Client: The target is the SSCRP protein from Trichoderma: MQLFAVFAAATTLIAGSNALFIPRNIHVADFRLFSDEGCYNGNLGVWTVIDDDFKNGECKGLNDSEPKSLSLTDINKGCTVTAYTDEKCTKGKKDFTKGHCYDNKAGWKAWSMKCDYKD

The starting minibinder is: QPPYSYGTPPSEDSLLYDIQFLNEKGKKGFVRVWALDEDEAKINADLVLAEMNGKPMKIEILSVEEIKR

Consultant: Every structure and effect on binding here comes from computation, not experiment.

Client: Would Q1->E/V31->T/M52->F leave the binder binding the target any differently?

Consultant: Essentially no differently, by prediction. In the binder's second strand, T31 hydrogen-bonds to the backbone of target V46, while neighbouring F30 loses that bond. Helix residue F52 covers target R32 and V46 as methionine does, and E1 makes no steady contact. The start remains the reference, our best so far.

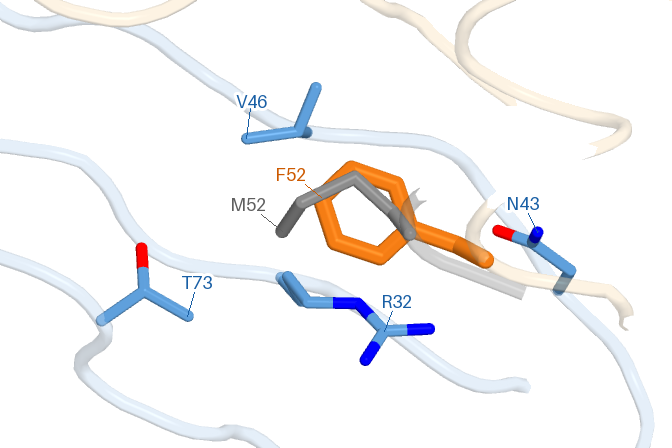
M52->F near target R32 and V46, with the old side chain gray, the new orange and target residues blue. The close-ups each come from a single predicted structure, whose polar contacts are dashed; the text counts only contacts that most of the models share.

Client: If the binder carried G7->Y/I67->V, would binding get stronger?

Consultant: Yes, it is predicted to, and this becomes the reference. Loop residue Y7 finds no steady partner, and V67 only grazes target N25 and I50. The pose shifts, bringing binder N23 against target L44 and binder K27 against target S35, so the benefit may be indirect.

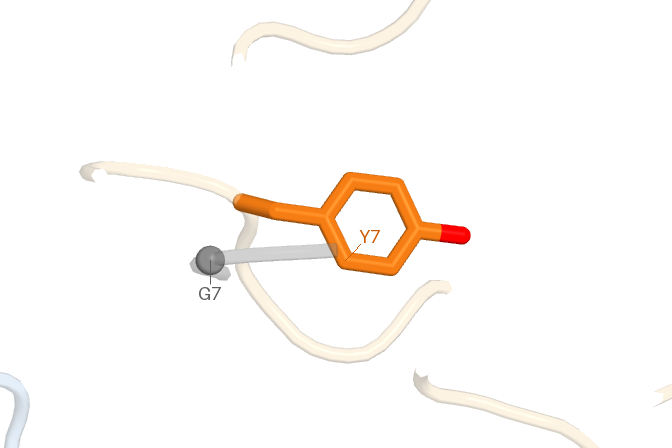
G7->Y, with the old binder overlaid on the new pose and no target residue close enough to draw.

Client: Would F21->L/R69->Q be a stronger or weaker candidate?

Consultant: Neither; it is predicted to be equivalent, so the reference stays. In the first strand, leucine loses F21's packing on target L44 and G45, while binder M52 gains contact with G45, perhaps compensating. Either terminal residue barely reaches target D52.

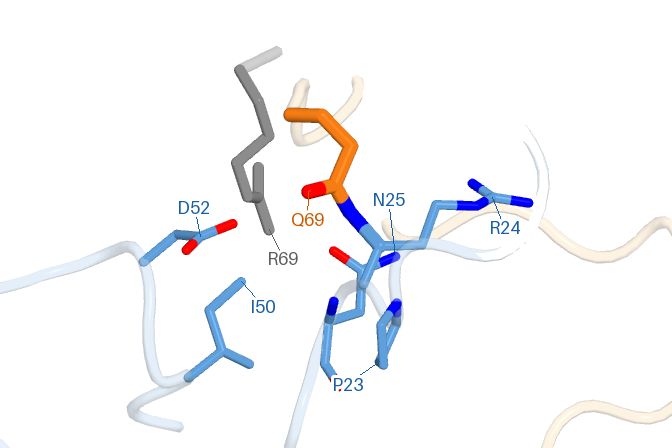
R69->Q near target R24, N25 and D52.

Client: Where does K28->Y/G29->W/W34->T stand relative to the reference?

Consultant: Far behind in predicted binding, with no reliable pose. In the reference, these second-strand residues lie by target S65, L44 and N25, respectively. Tryptophan may not fit where glycine sits, but the step cannot separate the replacements.

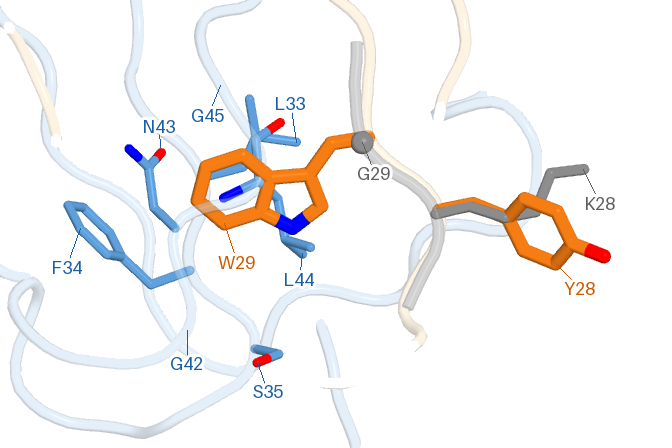
K28->Y/G29->W overlaid on the earlier pose, near target N43, L44 and G45.

Client: How does S5->H/E12->A stack up?

Consultant: Roughly level in the model, so it is not kept. Neither loop position touches the target steadily, before or after. Binder N23 slips off target L44 without evident cost.

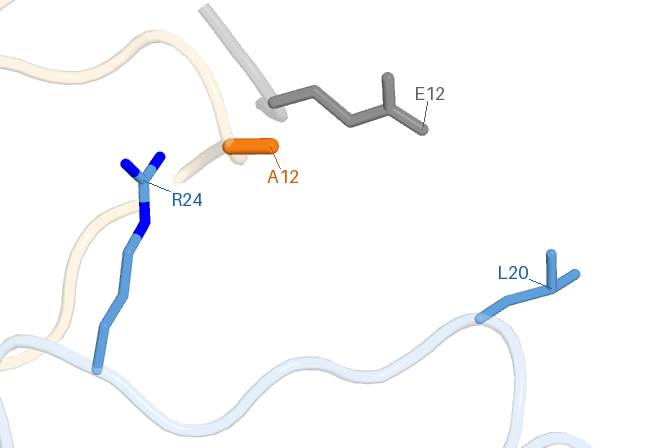
E12->A near target L20 and R24.

Client: Would P2->K/V31->L change binding?

Consultant: Yes, the model favors it, making it the new reference. K2 has no steady partner, and L31, like valine, only brushes target V46. In the shifted pose, binder K28 hydrogen-bonds to target N63's backbone, and binder M52 gains packing on target G45 while losing its hydrogen bond to target R32. Neither replacement can take sole credit.

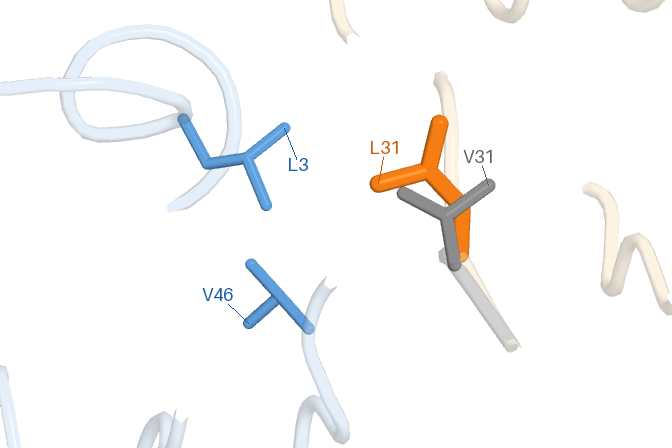
V31->L near target L3 and V46.

Client: With F21->Y/F30->Y/M52->L, would binding strengthen?

Consultant: No, it is predicted to weaken sharply. Y21 gains hydrogen bonds to the backbone of target L44 and G45, but Y30 loses phenylalanine's packing on target L62, N63 and S65, and L52 leaves G45. Binder N23 and K28 also lose hydrogen bonds. The added hydroxyls may suit these close-packed sites poorly.

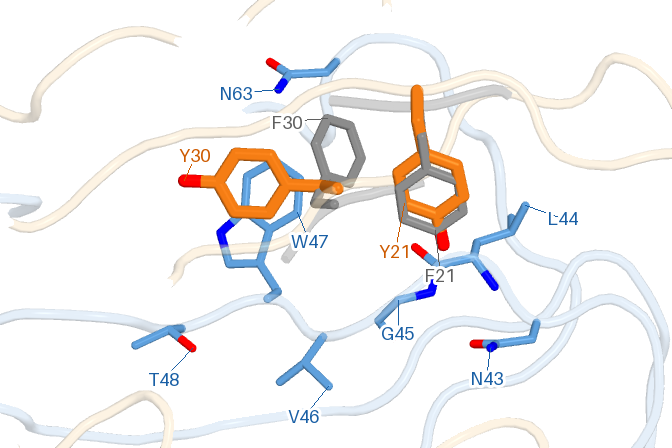
F21->Y/F30->Y near target L44, G45 and W47.

Client: Is F21->S/N23->R/R69->L a stronger or weaker candidate?

Consultant: Much weaker, the prediction suggests, and no trustworthy pose emerges. The step removes F21's ring from target L44 and G45, N23's hydrogen-bonding amide from target N43, and R69's charge from target D52. Any of these could contribute.

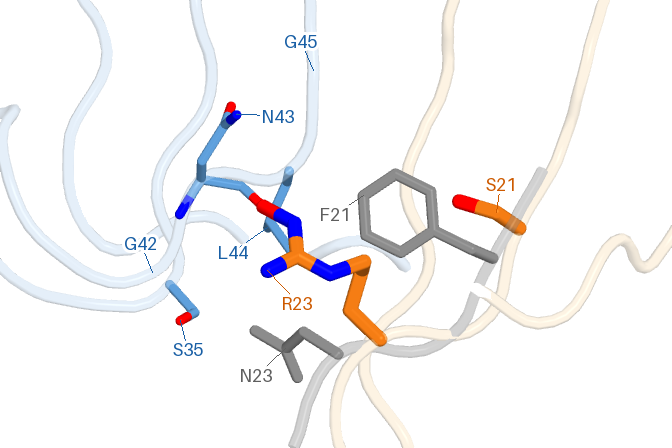
F21->S/N23->R near target N43, L44 and G45.

Client: Where does S5->F/A50->K stand?

Consultant: Level with the reference in predicted binding, and not adopted. Neither the binder's loop position 5 nor its helix position 50 engages the target steadily, which probably explains the tolerance.

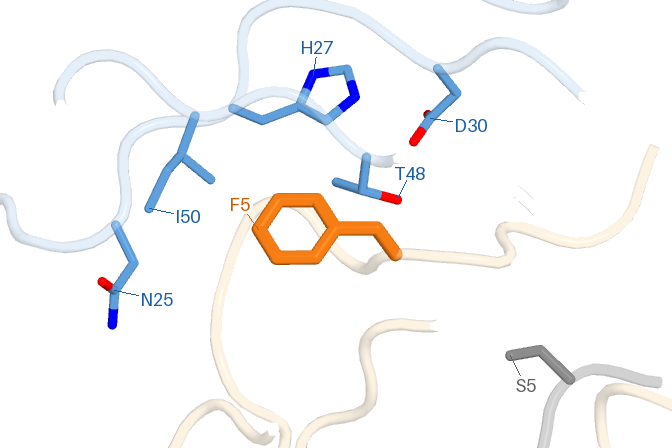
S5->F, with the old binder overlaid on the new pose, near target H27, D30 and T48.

Client: How does P10->I/Q20->N/F30->W compare?

Consultant: About even, by prediction, so the reference holds. W30 keeps the backbone pairing with target L44 and V46 and the packing on W47, trading target L62, N63 and S65 for V46 and T48. A large aromatic ring seems acceptable here. Binder N20 gains a hydrogen bond to target N63 as K28 loses its own; I10 stays unengaged.

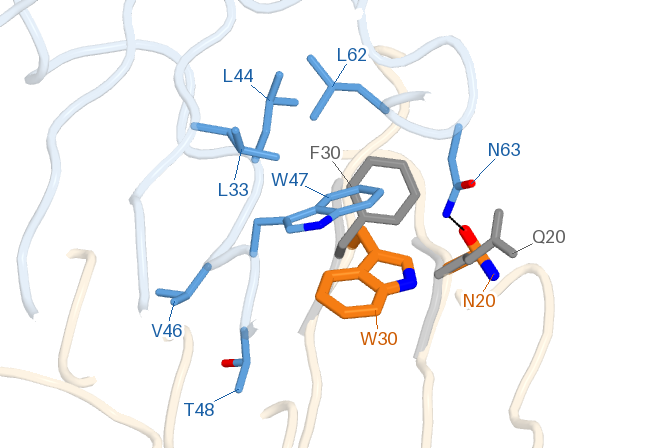
Q20->N/F30->W near target W47, T48 and N63.

Client: Would Q20->E/F21->A bind any differently?

Consultant: Yes, far more weakly in the model. E20, like glutamine, only skims target N63, while A21 loses the packing on target L44 and G45. Lost nonpolar bulk is a plausible cause, though leucine also loses that contact without penalty, and the new charge may matter.

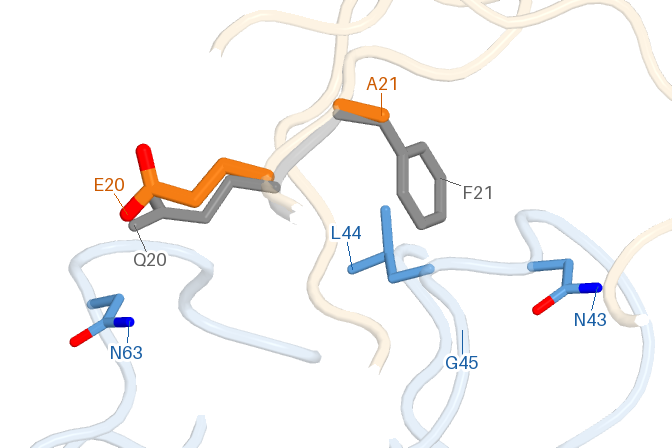
Q20->E/F21->A near target L44, G45 and N63.

Client: Would M52->P/R69->M strengthen binding?

Consultant: No, predicted binding stays about the same, and so does the reference. P52 keeps target R32 but exchanges G45 and V46 for F34, and M69 loses the salt bridge to target D52. New backbone hydrogen bonds from binder V48 and L49 to target R32 and N43 may compensate.

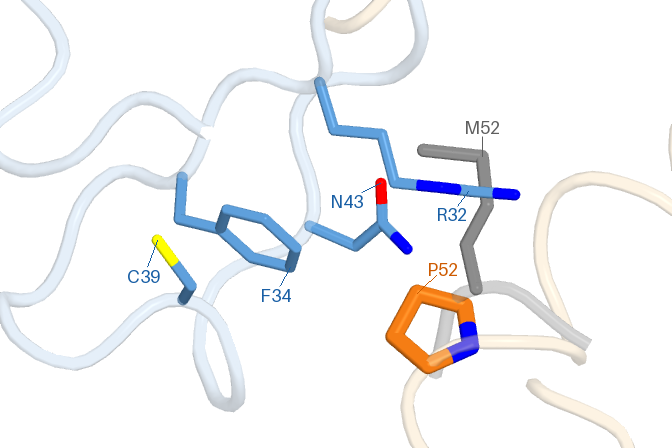
M52->P, with the old binder overlaid on the new pose, near target R32 and F34.

Client: Is L16->F/L49->M/R69->A stronger or weaker?

Consultant: Neither, in the model, so it is set aside. First-strand F16 keeps target N25 but loses I50, while helix residue M49 settles onto target G45. A69 gives up the salt bridge to target D52, which again looks dispensable.

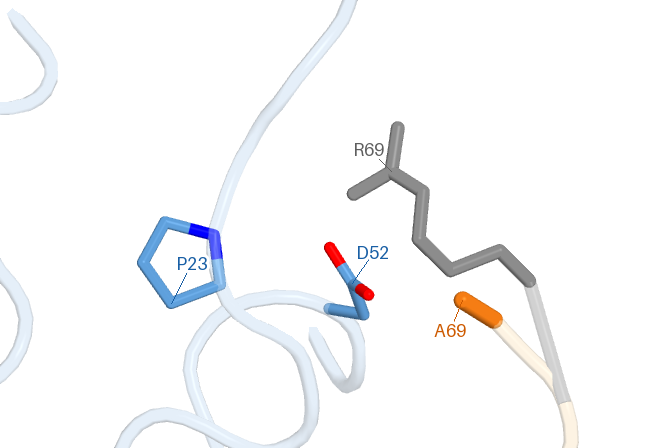
R69->A near target P23 and D52.

Client: Where does G29->V/F30->I stand?

Consultant: Far behind, by prediction, without a dependable pose. Both add branching close to the backbone, where the binder's strand pairs with target L44 and V46. Crowding at position 29, or losing the ring that rests on target W47, could be responsible.

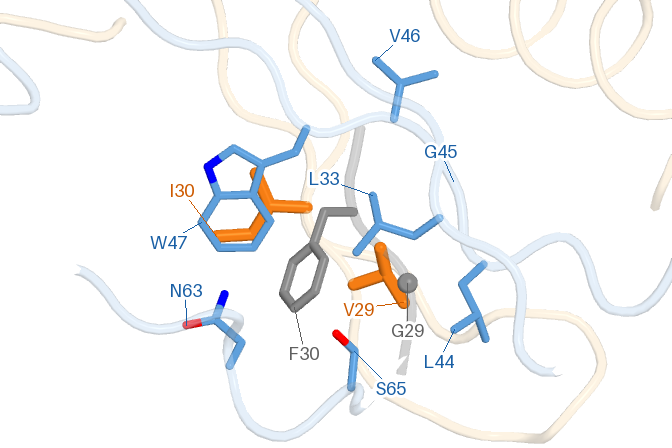
G29->V/F30->I near target L44, V46 and W47.

Client: How does Y7->W/K28->L/L49->S stack up?

Consultant: Its predicted binding is far poorer, despite new contacts: W7 reaches target H27 and D30, and S49 hydrogen-bonds to target N43. Leucine cannot reproduce K28's side-chain bond to target N63, and binder M57 leaves target N43. Other steps lose that N63 bond harmlessly, so it is an incomplete explanation.

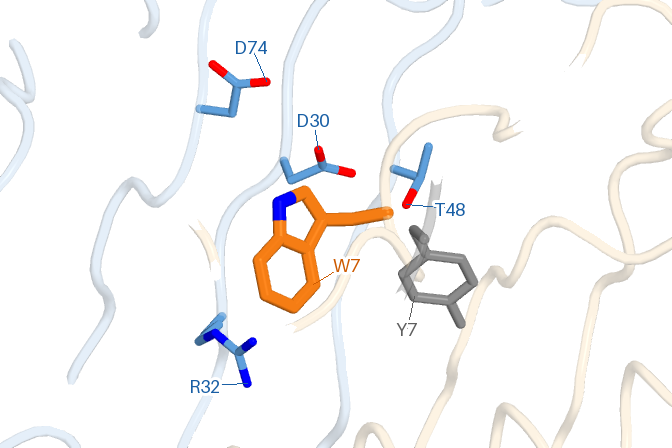
Y7->W, with the old binder overlaid on the new pose, near target D30, R32 and T48.

Client: Would F30->L/L49->F alter binding?

Consultant: Yes, a large drop is predicted. L30 retains the backbone pairing and target W47 but loses target L62, N63 and S65. F49 packs on target N43 and G45, while binder M52 leaves G45. Leucine may underfill its site, or the new ring may push the pose aside.

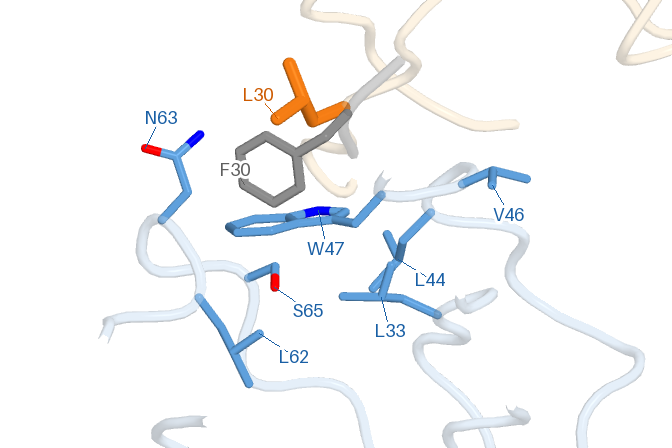
F30->L near target W47, L62 and N63.

Client: If the binder carried P3->D/W34->Y/A50->K, would binding get stronger?

Consultant: Yes, by prediction, and it becomes the reference. D3 and K50 have no steady partners, and Y34 touches target N25 less than tryptophan does. The pose shifts, but the contacts do not explain the gain.

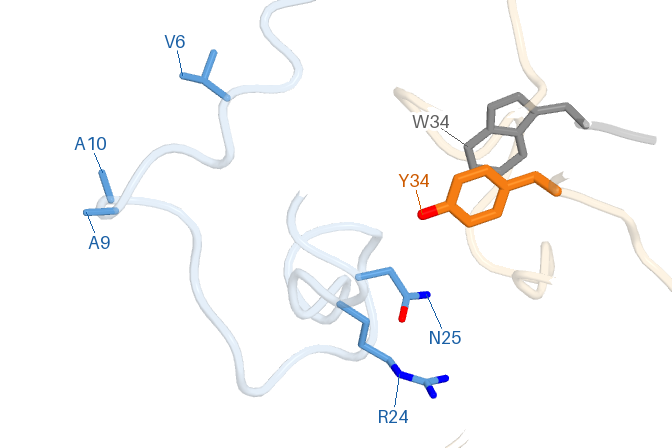
W34->Y near target R24 and N25.

Client: Is Y6->N/F21->T a stronger or weaker candidate?

Consultant: Far weaker, the model suggests. N6 loses tyrosine's faint contact with target H27 and T48. T21 scarcely reaches target L44 and leaves G45, and binder K28 loses its bonds to target N63 and S65. A small residue at 21 again accompanies a steep fall.

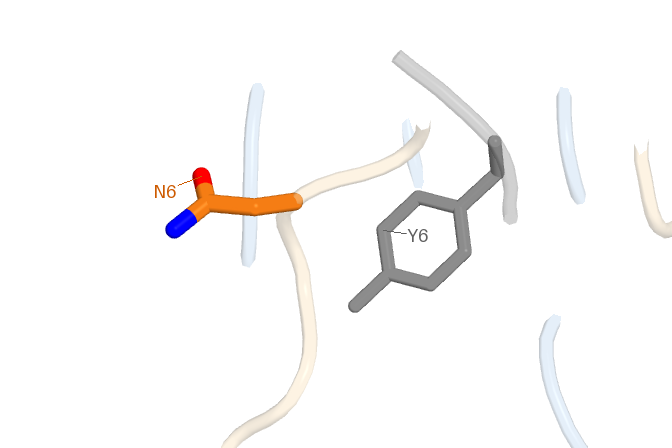
Y6->N, with the old binder overlaid on the new pose and no target residue close enough to draw.

Client: Which design is best overall?

Consultant: The one carrying P2->K/P3->D/G7->Y/V31->L/W34->Y/A50->K/I67->V, with a confidently modelled interface and far better predicted binding than the start: QKDYSYYTPPSEDSLLYDIQFLNEKGKKGFLRVYALDEDEAKINADLVLKEMNGKPMKIEILSVEEVKR

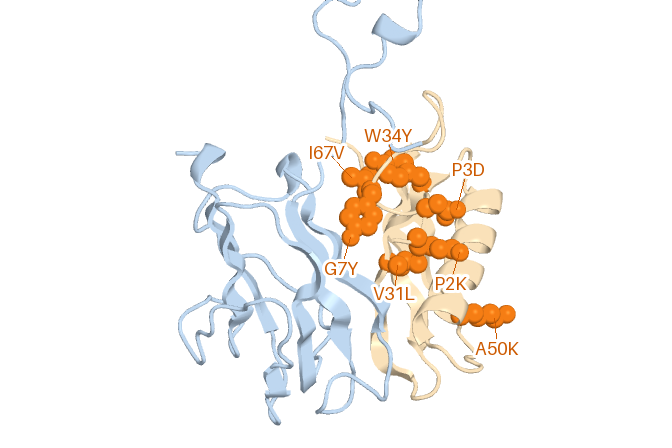
The final complex, target pale blue and binder pale orange, with side chains that differ from the start as orange spheres.

Client: What does this target want from a binder?

Consultant: The predictions favor a strand paired with target L44 and V46 through binder position 30, with phenylalanine or tryptophan there resting on target W47. They favor glycine at 29 and a sizeable nonpolar residue, phenylalanine or leucine, at 21, where the ring covers target L44 and G45.

Around that core, binder N23 and K28 hydrogen-bond to target N43 and N63. Binder K25 and R32 form salt bridges with target D36 and D53, though neither is varied here. Binder L16, L31 and M52 supply nonpolar packing and tolerate some substitution, while the charge at 69 seems optional.

The predictions argue against small residues at 21, bulk at 29, aliphatic residues at 30, tyrosine at 21 and 30 together, and replacing K28 with a hydrophobic residue. These are inferences, since every step combines replacements. The gains come with peripheral changes and shifts in pose, so they favor preserving the core while varying its surroundings.